Designing a minibinder for a glycosyl transferase domain

How can a small protein cover a surface where greasy and polar groups lie side by side? Burying hydrocarbon is favorable, but polar groups stripped of water need new partners. That is the problem posed by this site on a glycosyl transferase family 28 C-terminal domain-containing protein from Verrucomicrobiota.

Target sequence: MEPPWRVLYMINSGRAAAPVLVQRLAAANETQLTVTVGHDEKLRRSIESICAASARRFEIVGWTNELPQLLARHHLLISKAGGATVQEAIAAKCPMILNQIVPGQEEGNAQLVVETNCGRVSLSQDEVIRAVSDATSDRGKLLQEWSADIAKISRPAAALEIAQFLLAN

Starting binder, 79 residues: SPIKRVFRAFPGEVLIAVRIIFPLTLERTSDEKDKRDVERDANAYFEAMAKGDDYDVEEAEEKLEKALRTMKRVLRKLQ

This is the structural model for those sequences.
């Protein structure tokens, strides 16, 4: 891994506060930001306005069905602790900053990430910015440590077994 | 059902598995209508799984089952 640090921010909750975080991430040293907005056109326009006013341009992505490919070209994911998202990031060996946890549903996903050292929970914007700075410091030493630990729990053989099960039933 | 139980227990692993099945299904068929049906139904499932605040596990489960029915139908025609 080498700079610029490719950071993917998937805006899938907390949308009212997301533009301020995008503005702060766009200013992060040695980073290249990508932001996903899904189908939310009001959010897209807000993020586009921030991009136009930013000293540095960043990529804005709508909805995509190629999330594995998107994750594979980034060094770090910022997202809520969705179970599908966490598993896709693990499959892509992409370290995570979990910036939101839906109570009652997502605590186990966040616990998995922390316990297996695949990233960090950062529930405030200041914490997210600090986590990005920590992850990219020292030529990305922490990103490399997280990525190596993700490789220990990535299970491509299990995915094939499940694929065979789904097709057989 | 067996599929519903696996989806509820391992939704991320099921998603990864469908992302394996989907391109294999498209690669195996040359029928353009079948390709469109597979793309429509698989993408509806992927979109349901990608919803943040609007995620609905019952919607995702229903779309998973439809996507699997469509892909199985296409794959079985080729046997």
């Amino acid at each position: 891994m080498e700079p610029p640090w490719r950071v993917l921010y998937m805006i899938n909750s907390g949308r009212a506060a997301a533009p301020v975080l995008v503005q702060r991430l766009a200013a992060a040293n040695e980073t290249q930001l990508t932001v996903t907005v899904g189908h939310d056109e009001k959010l897209r326009r807000s993020i586009e306005s921030i991009c136009a006013a930013s000293a540095r341009r960043f990529e804005i992505v709508g909805w995509t069905n190629e999330l594995p490919q998107l994750l594979a070209r980034h060094h770090l994911l910022i997202s809520k602790a969705g179970g599908a998202t966490v598993q896709e990031a693990i499959a892509a060996k992409c370290p995570m900053i979990l910036n939101q946890i839906v109570p009652g549903q997502e605590e186990g996903n966040a616990q998995l990430v922390v316990e297996t050292n695949c990233g960090r929970v950062s529930l405030s914007q200041d914490e997210v910015i600090r986590a990005v700075s920590d992850a990219t410091s020292d030529r990305g030493k922490l990103l490399q440590e997280w990525s190596a630990d993700i490789a220990k729990i990535s299970r491509p053989a299990a995915a094939l077994e499940i694929a065979q099960f789904l097709l057989a039933n | 059902s067996p599929i519903k139980r696996v989806f509820r227990a391992f939704p991320g692993e099921v998603l990864i598995a469908v992302r394996i099945i989907f391109p294999l299904t498209l690669e195996r068929t040359s029928d353009e209508k079948d390709k469109r049906d597979v793309e429509r139904d698989a993408n509806a499932y992927f979109e349901a799984m990608a919803k943040g605040d609007d995620y609905d596990v019952e919607e995702a489960e229903e779309k998973l089952e439809k996507a699997l029915r469509t892909m199985k139908r296409v794959l079985r025609k080729l046997q």

All structures and binding effects described here are computed, not measured. Each candidate makes substitutions in the baseline, the best binder so far. The starting design has no reliably modelled position on the target.

1. Which better describes the candidate with leucine 15 to alanine and isoleucine 16 to glutamate: a stronger binder than the baseline, or a weaker one? Prediction: neither; it binds about equivalently. Both substitutions remove hydrophobic bulk from the binder's second helix. Neither design docks convincingly, so there are no contacts to compare, and the starting sequence stays.

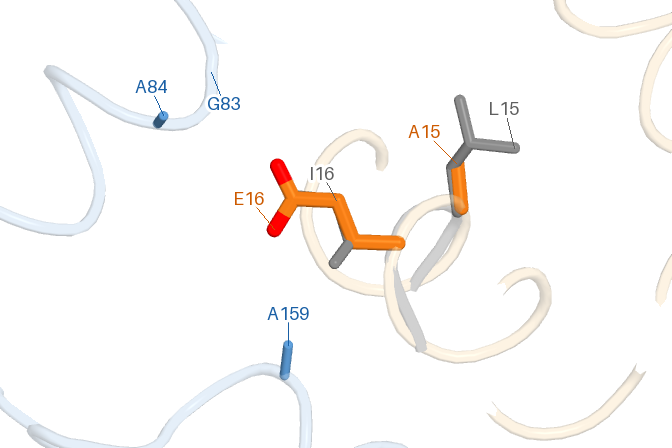
Leucine 15 to alanine and isoleucine 16 to glutamate near target Gly83, Ala84 and Ala159, with the old binder laid onto the new pose, old side chains gray, new ones orange and target residues blue. The close-ups each come from a single predicted structure, whose polar contacts are dashed; the text goes by what most predictions agree on, which may be fewer bonds.

2. Do proline 23 to arginine and asparagine 43 to aspartate compromise recognition of the target? Prediction: no, recognition improves greatly. A definite pose appears, with Asp43 in the binder's third helix hydrogen bonding to target Asn65 and resting against it. Arg23 only grazes target Gln69, though removing proline may steady the second helix. The credit cannot be divided, and both substitutions enter the baseline.

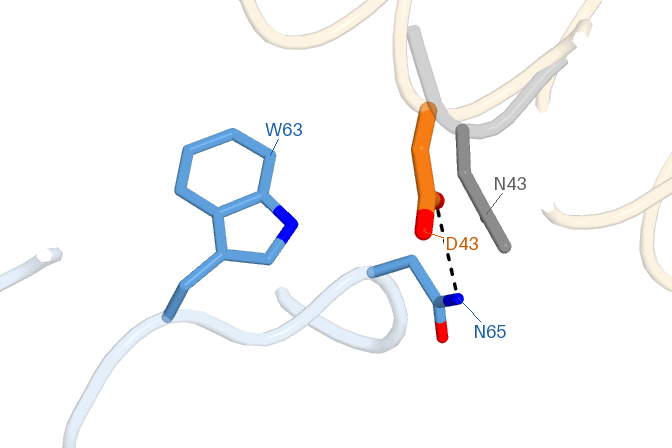
Asparagine 43 to aspartate, with target Trp63 and Asn65.

3. Do isoleucine 21 to tyrosine and phenylalanine 22 to tryptophan improve binding? Prediction: no, they make it far worse. In the baseline, Ile21 nestles against target Ala163, Leu166 and Leu167, while Phe22 lies against target Asn65. With both enlarged, no dependable pose remains. Either ring could crowd the interface, and the pair is dropped.

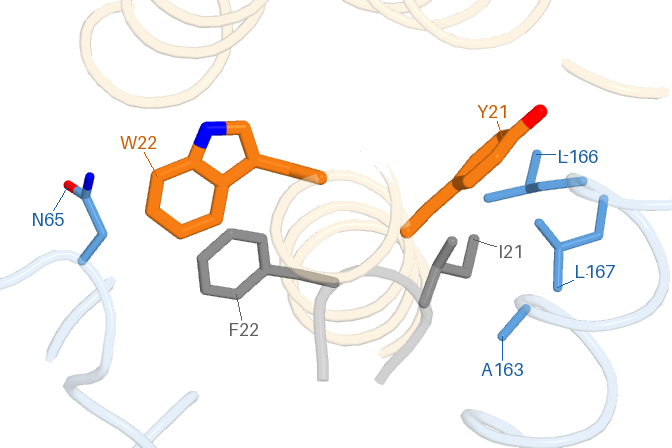
Isoleucine 21 to tyrosine and phenylalanine 22 to tryptophan, with target Asn65, Ala163, Leu166 and Leu167.

4. Does alanine 17 to valine give a stronger binder than the baseline, or a weaker one? Prediction: a much weaker one. Ala17, in the second helix, sits against target Ile162 and Ala163, and with valine the model cannot settle on a placement. The helices probably approach too closely here for a branched side chain. Alanine stays.

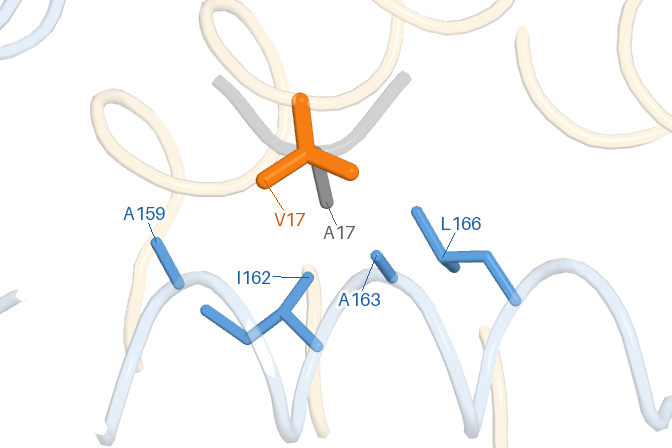
Alanine 17 to valine, with target Ala159, Ile162, Ala163 and Leu166.

5. Does aspartate 53 to serine compromise recognition? Prediction: no, recognition improves. This binder loop position trades a hydrogen bond to target Asn109 for one to target Glu106, and now also lies against target Gln105 and Glu106. A neutral hydroxyl plausibly suits the neighborhood of a glutamate better than a second negative charge does. Ser53 is carried forward.

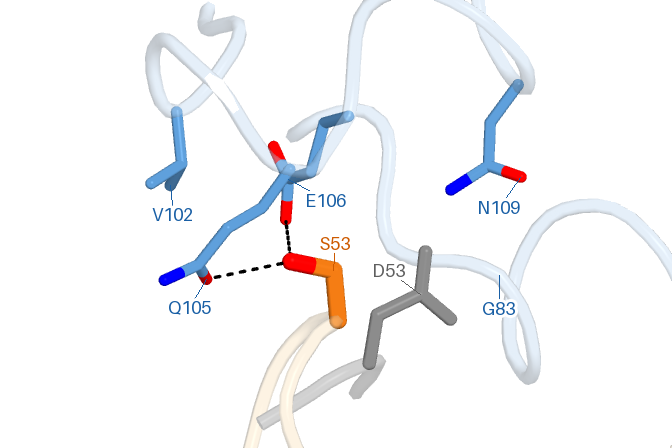
Aspartate 53 to serine, with target Gln105, Glu106 and Asn109.

6. Does alanine 42 to glycine improve binding? Prediction: no, it makes binding worse. Neither residue keeps a consistent contact with the target, so the interface offers no direct explanation. Glycine may loosen the binder's third helix, which presents the adjacent Asp43. The baseline keeps alanine.

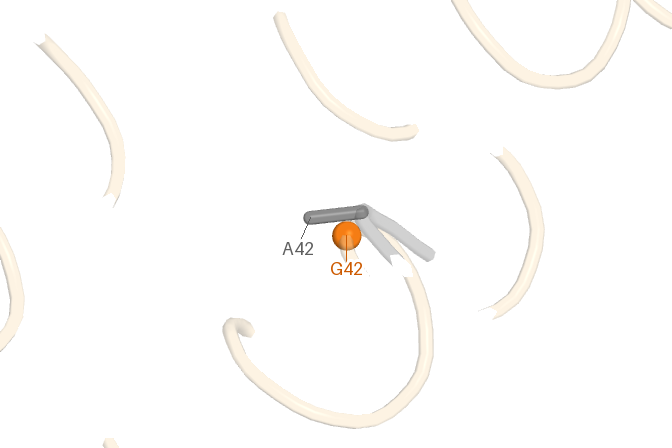
Alanine 42 to glycine, with no target residue near enough to draw.

7. With aspartate 43 to asparagine and serine 53 to aspartate, is the binder stronger or weaker? Prediction: much weaker. Asn43 still hydrogen bonds to target Asn65, but now leans on target Trp63. Asp53 gives up target Gln105 and Glu106 for a faint touch on Lys80, and binder Ile16 leaves target Ala91. These scattered changes suggest that the whole binder shifts. Neither reversal is kept.

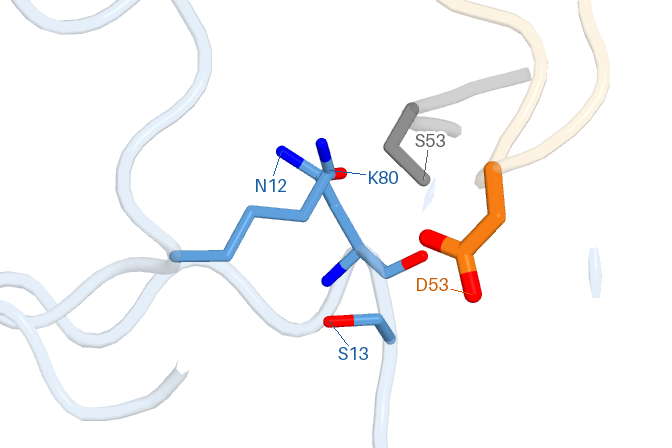
Serine 53 to aspartate, with target Asn12, Ser13 and Lys80, and the old binder laid onto the new pose.

8. Do glutamate 13 to glutamine and phenylalanine 22 to methionine compromise recognition? Prediction: yes, severely. Both second-helix positions keep their target partners, Ile162 and Asn65 respectively, yet binder Asp43 loses its hydrogen bond and packing with Asn65. The rigid ring of Phe22 may help organize that contact, although the paired substitution leaves the cause open. The baseline is unchanged.

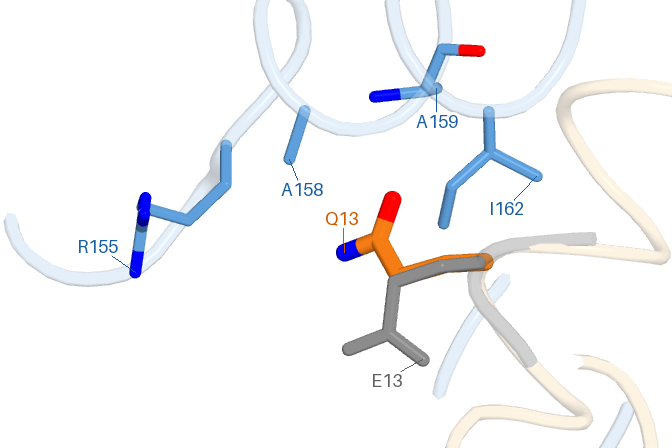
Glutamate 13 to glutamine, with target Arg155, Ala158, Ala159 and Ile162.

9. Do isoleucine 20 to valine and glutamate 47 to alanine improve binding? Prediction: no, they make it far worse. Binder Ile20 covers target Ala159 and Leu160, while Glu47, on the third helix, hydrogen bonds to target His39 and lies against His39 and Trp63. Shortening both leaves no trustworthy pose. Lost hydrophobic packing, the lost polar link or both could be responsible, and neither substitution is retained.

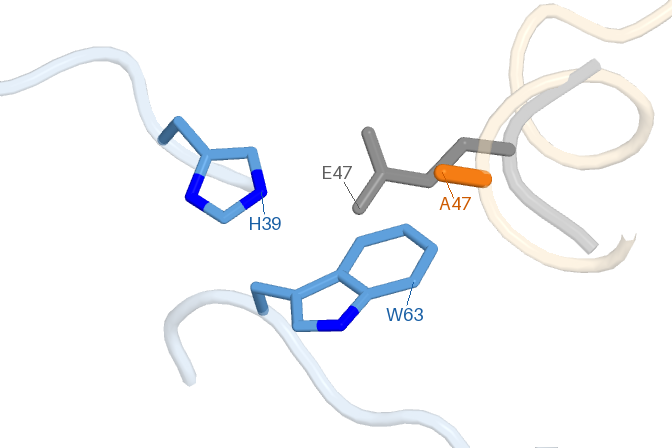
Glutamate 47 to alanine, with target His39 and Trp63.

10. Is the leucine 15 to threonine candidate a stronger binder or a weaker one? Prediction: a much weaker one. Leu15 rests against target Glu88, whereas the shorter threonine only brushes target Ala84 and Glu88. Binder Glu13 picks up target Gln87, but Asp43 stops packing against target Asn65. Threonine seems to fill the space poorly in this sequence context, so leucine remains.

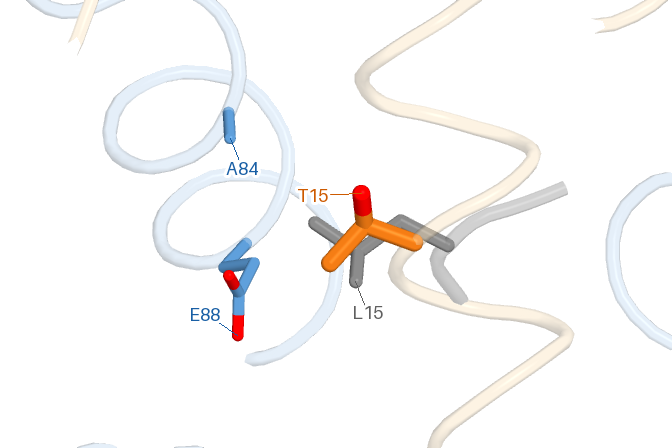
Leucine 15 to threonine, with target Ala84 and Glu88.

11. Do valine 6 to tryptophan and phenylalanine 22 to serine compromise recognition? Prediction: yes, severely. Val6, in the binder's first helix, meets target Phe165, and Phe22 meets target Asn65. The candidate has no credible docked position. Tryptophan may be too large for the first contact, or serine too small for the second. Both are discarded.

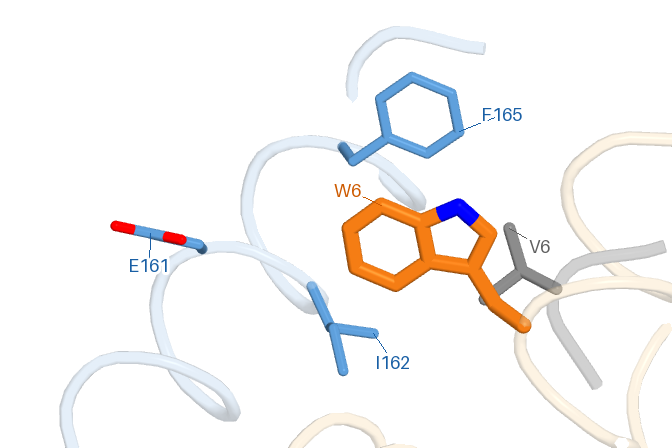
Valine 6 to tryptophan, with target Glu161, Ile162 and Phe165.

12. Do glycine 12 to alanine and lysine 72 to histidine improve binding? Prediction: no, they make it far worse. Binder Gly12 just skims target Gln87. Lys72 reaches from the fourth helix to lie against target Leu167 and hydrogen bond to the backbone of target Leu166 and Asn169. The pose becomes uncertain after substitution. Histidine may lack the reach and charge for those bonds, or alanine may crowd position 12. The baseline stands.

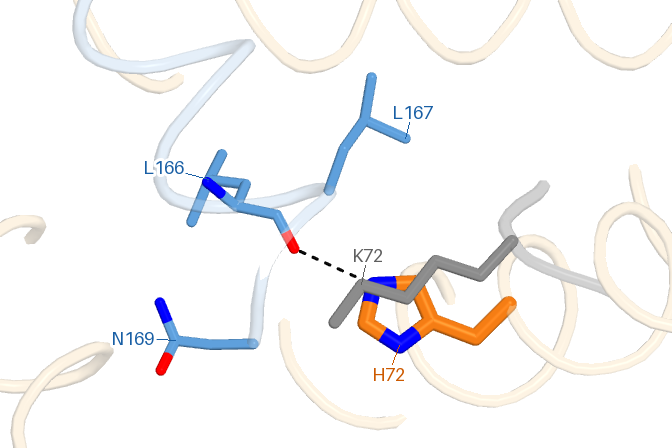
Lysine 72 to histidine, with target Leu166, Leu167 and Asn169.

13. Which describes the glycine 12 to threonine candidate: stronger than the baseline, or weaker? Prediction: much weaker. Threonine makes fuller contact with target Gln87, but binder Arg19 loses its hydrogen bond to the backbone of target Asn65. Binder Asp43 also loses its packing there, and Ser53 its hydrogen bond to target Glu106. A side chain at this spot may lever the binder out of position, so glycine stays.

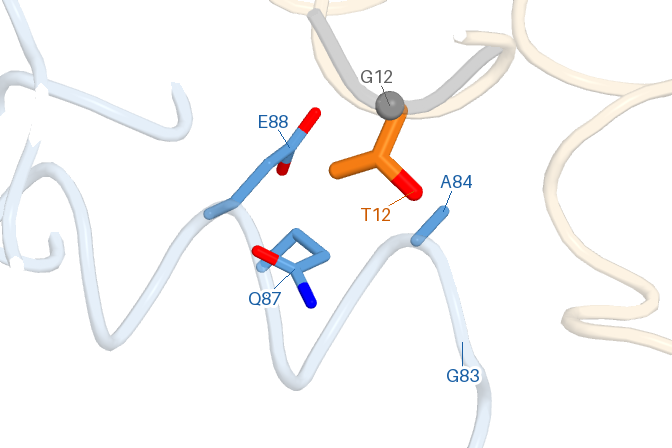
Glycine 12 to threonine, with target Gly83, Ala84, Gln87 and Glu88.

14. Does glutamate 13 to methionine compromise recognition? Prediction: no, recognition improves. Glutamate contacts only target Ile162, while methionine spreads across target Ala158, Ala159 and Ile162. A flexible, nonpolar chain probably suits this hydrophobic patch better than a carboxylate, which is costly to take out of water. Met13 joins the baseline.

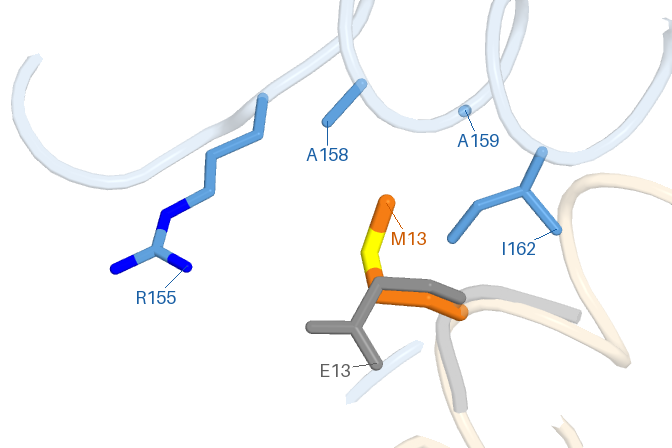
Glutamate 13 to methionine, with target Arg155, Ala158, Ala159 and Ile162.

15. Does isoleucine 3 to valine improve binding? Prediction: no, it is roughly neutral. Either side chain in the binder's first helix contacts target Leu166 and Asn169, and with valine, binder Pro2 also reaches Asn169. The extra carbon of isoleucine appears to matter little. With no clear gain, Ile3 stays.

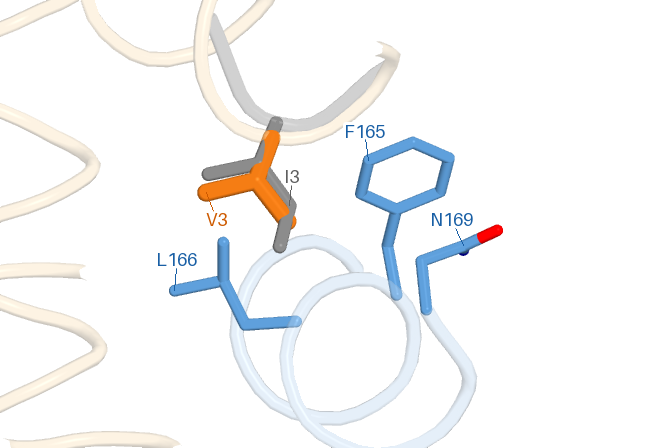
Isoleucine 3 to valine, with target Phe165, Leu166 and Asn169.

16. Do leucine 15 to threonine and isoleucine 16 to valine give a stronger binder or a weaker one? Prediction: a stronger one. Thr15 keeps leucine's current contacts with target Ala84 and Glu88. Val16 keeps target Gln87 and Ala91 and exchanges Ala159 for Glu88. Binder Arg19 now packs against target Glu88 and Met49 against target Ala84. Binder Met13 trades target Ile162 for Gln87, and Arg23 leaves target Gln69. Trimming both neighbors may let the second helix settle closer. Threonine fares badly in candidate 10, but both Val16 and Met13 are absent there, so the reason for the difference is not isolated. Both substitutions are kept.

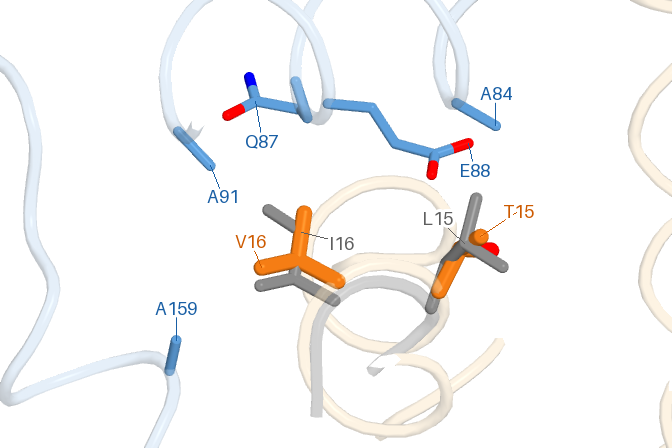
Isoleucine 16 to valine and leucine 15 to threonine, with target Ala84, Gln87, Glu88, Ala91 and Ala159.

Candidate 16 is the best design overall, with a confidently modelled interface and far better predicted binding than the start. It carries Met13, Thr15, Val16, Arg23, Asp43 and Ser53.

Final binder: SPIKRVFRAFPGMVTVAVRIIFRLTLERTSDEKDKRDVERDADAYFEAMAKGSDYDVEEAEEKLEKALRTMKRVLRKLQ

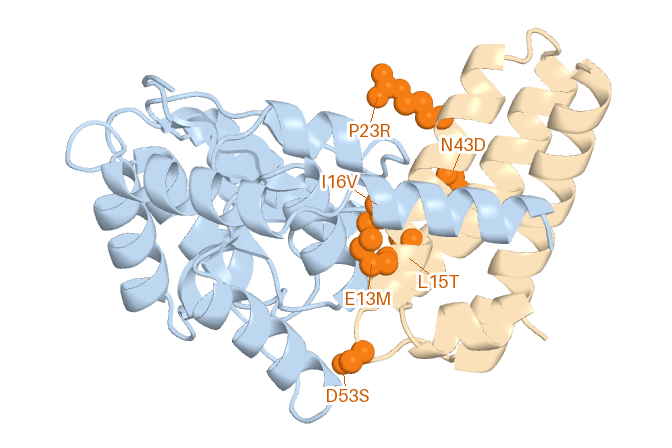
The whole final complex, with the target pale blue, the binder pale orange and side chains that differ from the start as orange spheres.

What does this target want from a binder? Along the target helix from Ala158 to Leu167, the predictions favor closely fitted nonpolar side chains: methionine at binder position 13, small alanine at 17, and isoleucines at 20 and 21. Binder Pro2, Ile3, Val6 and Leu68 extend that cover, while Lys72 bonds to target backbone near the chain's end. Against target Ala84, Gln87, Glu88 and Ala91, they favor compact Thr15 and Val16 together, beside a binder Arg19 that forms a salt bridge with Glu88.

Around target His39, Trp63 and Asn65, the favored binder combines aromatic Phe22 and Phe46 with hydrogen bonds from Arg19, Asp43 and Glu47. Near target Glu106, neutral serine is preferred at binder position 53. The predictions argue against added bulk at binder positions 12 and 17, acidic residues at 13 and 53, and glycine at 42. Replacing Val6, Ile20, Ile21, Phe22, Glu47 or Lys72 also looks risky, although that evidence comes only from paired substitutions.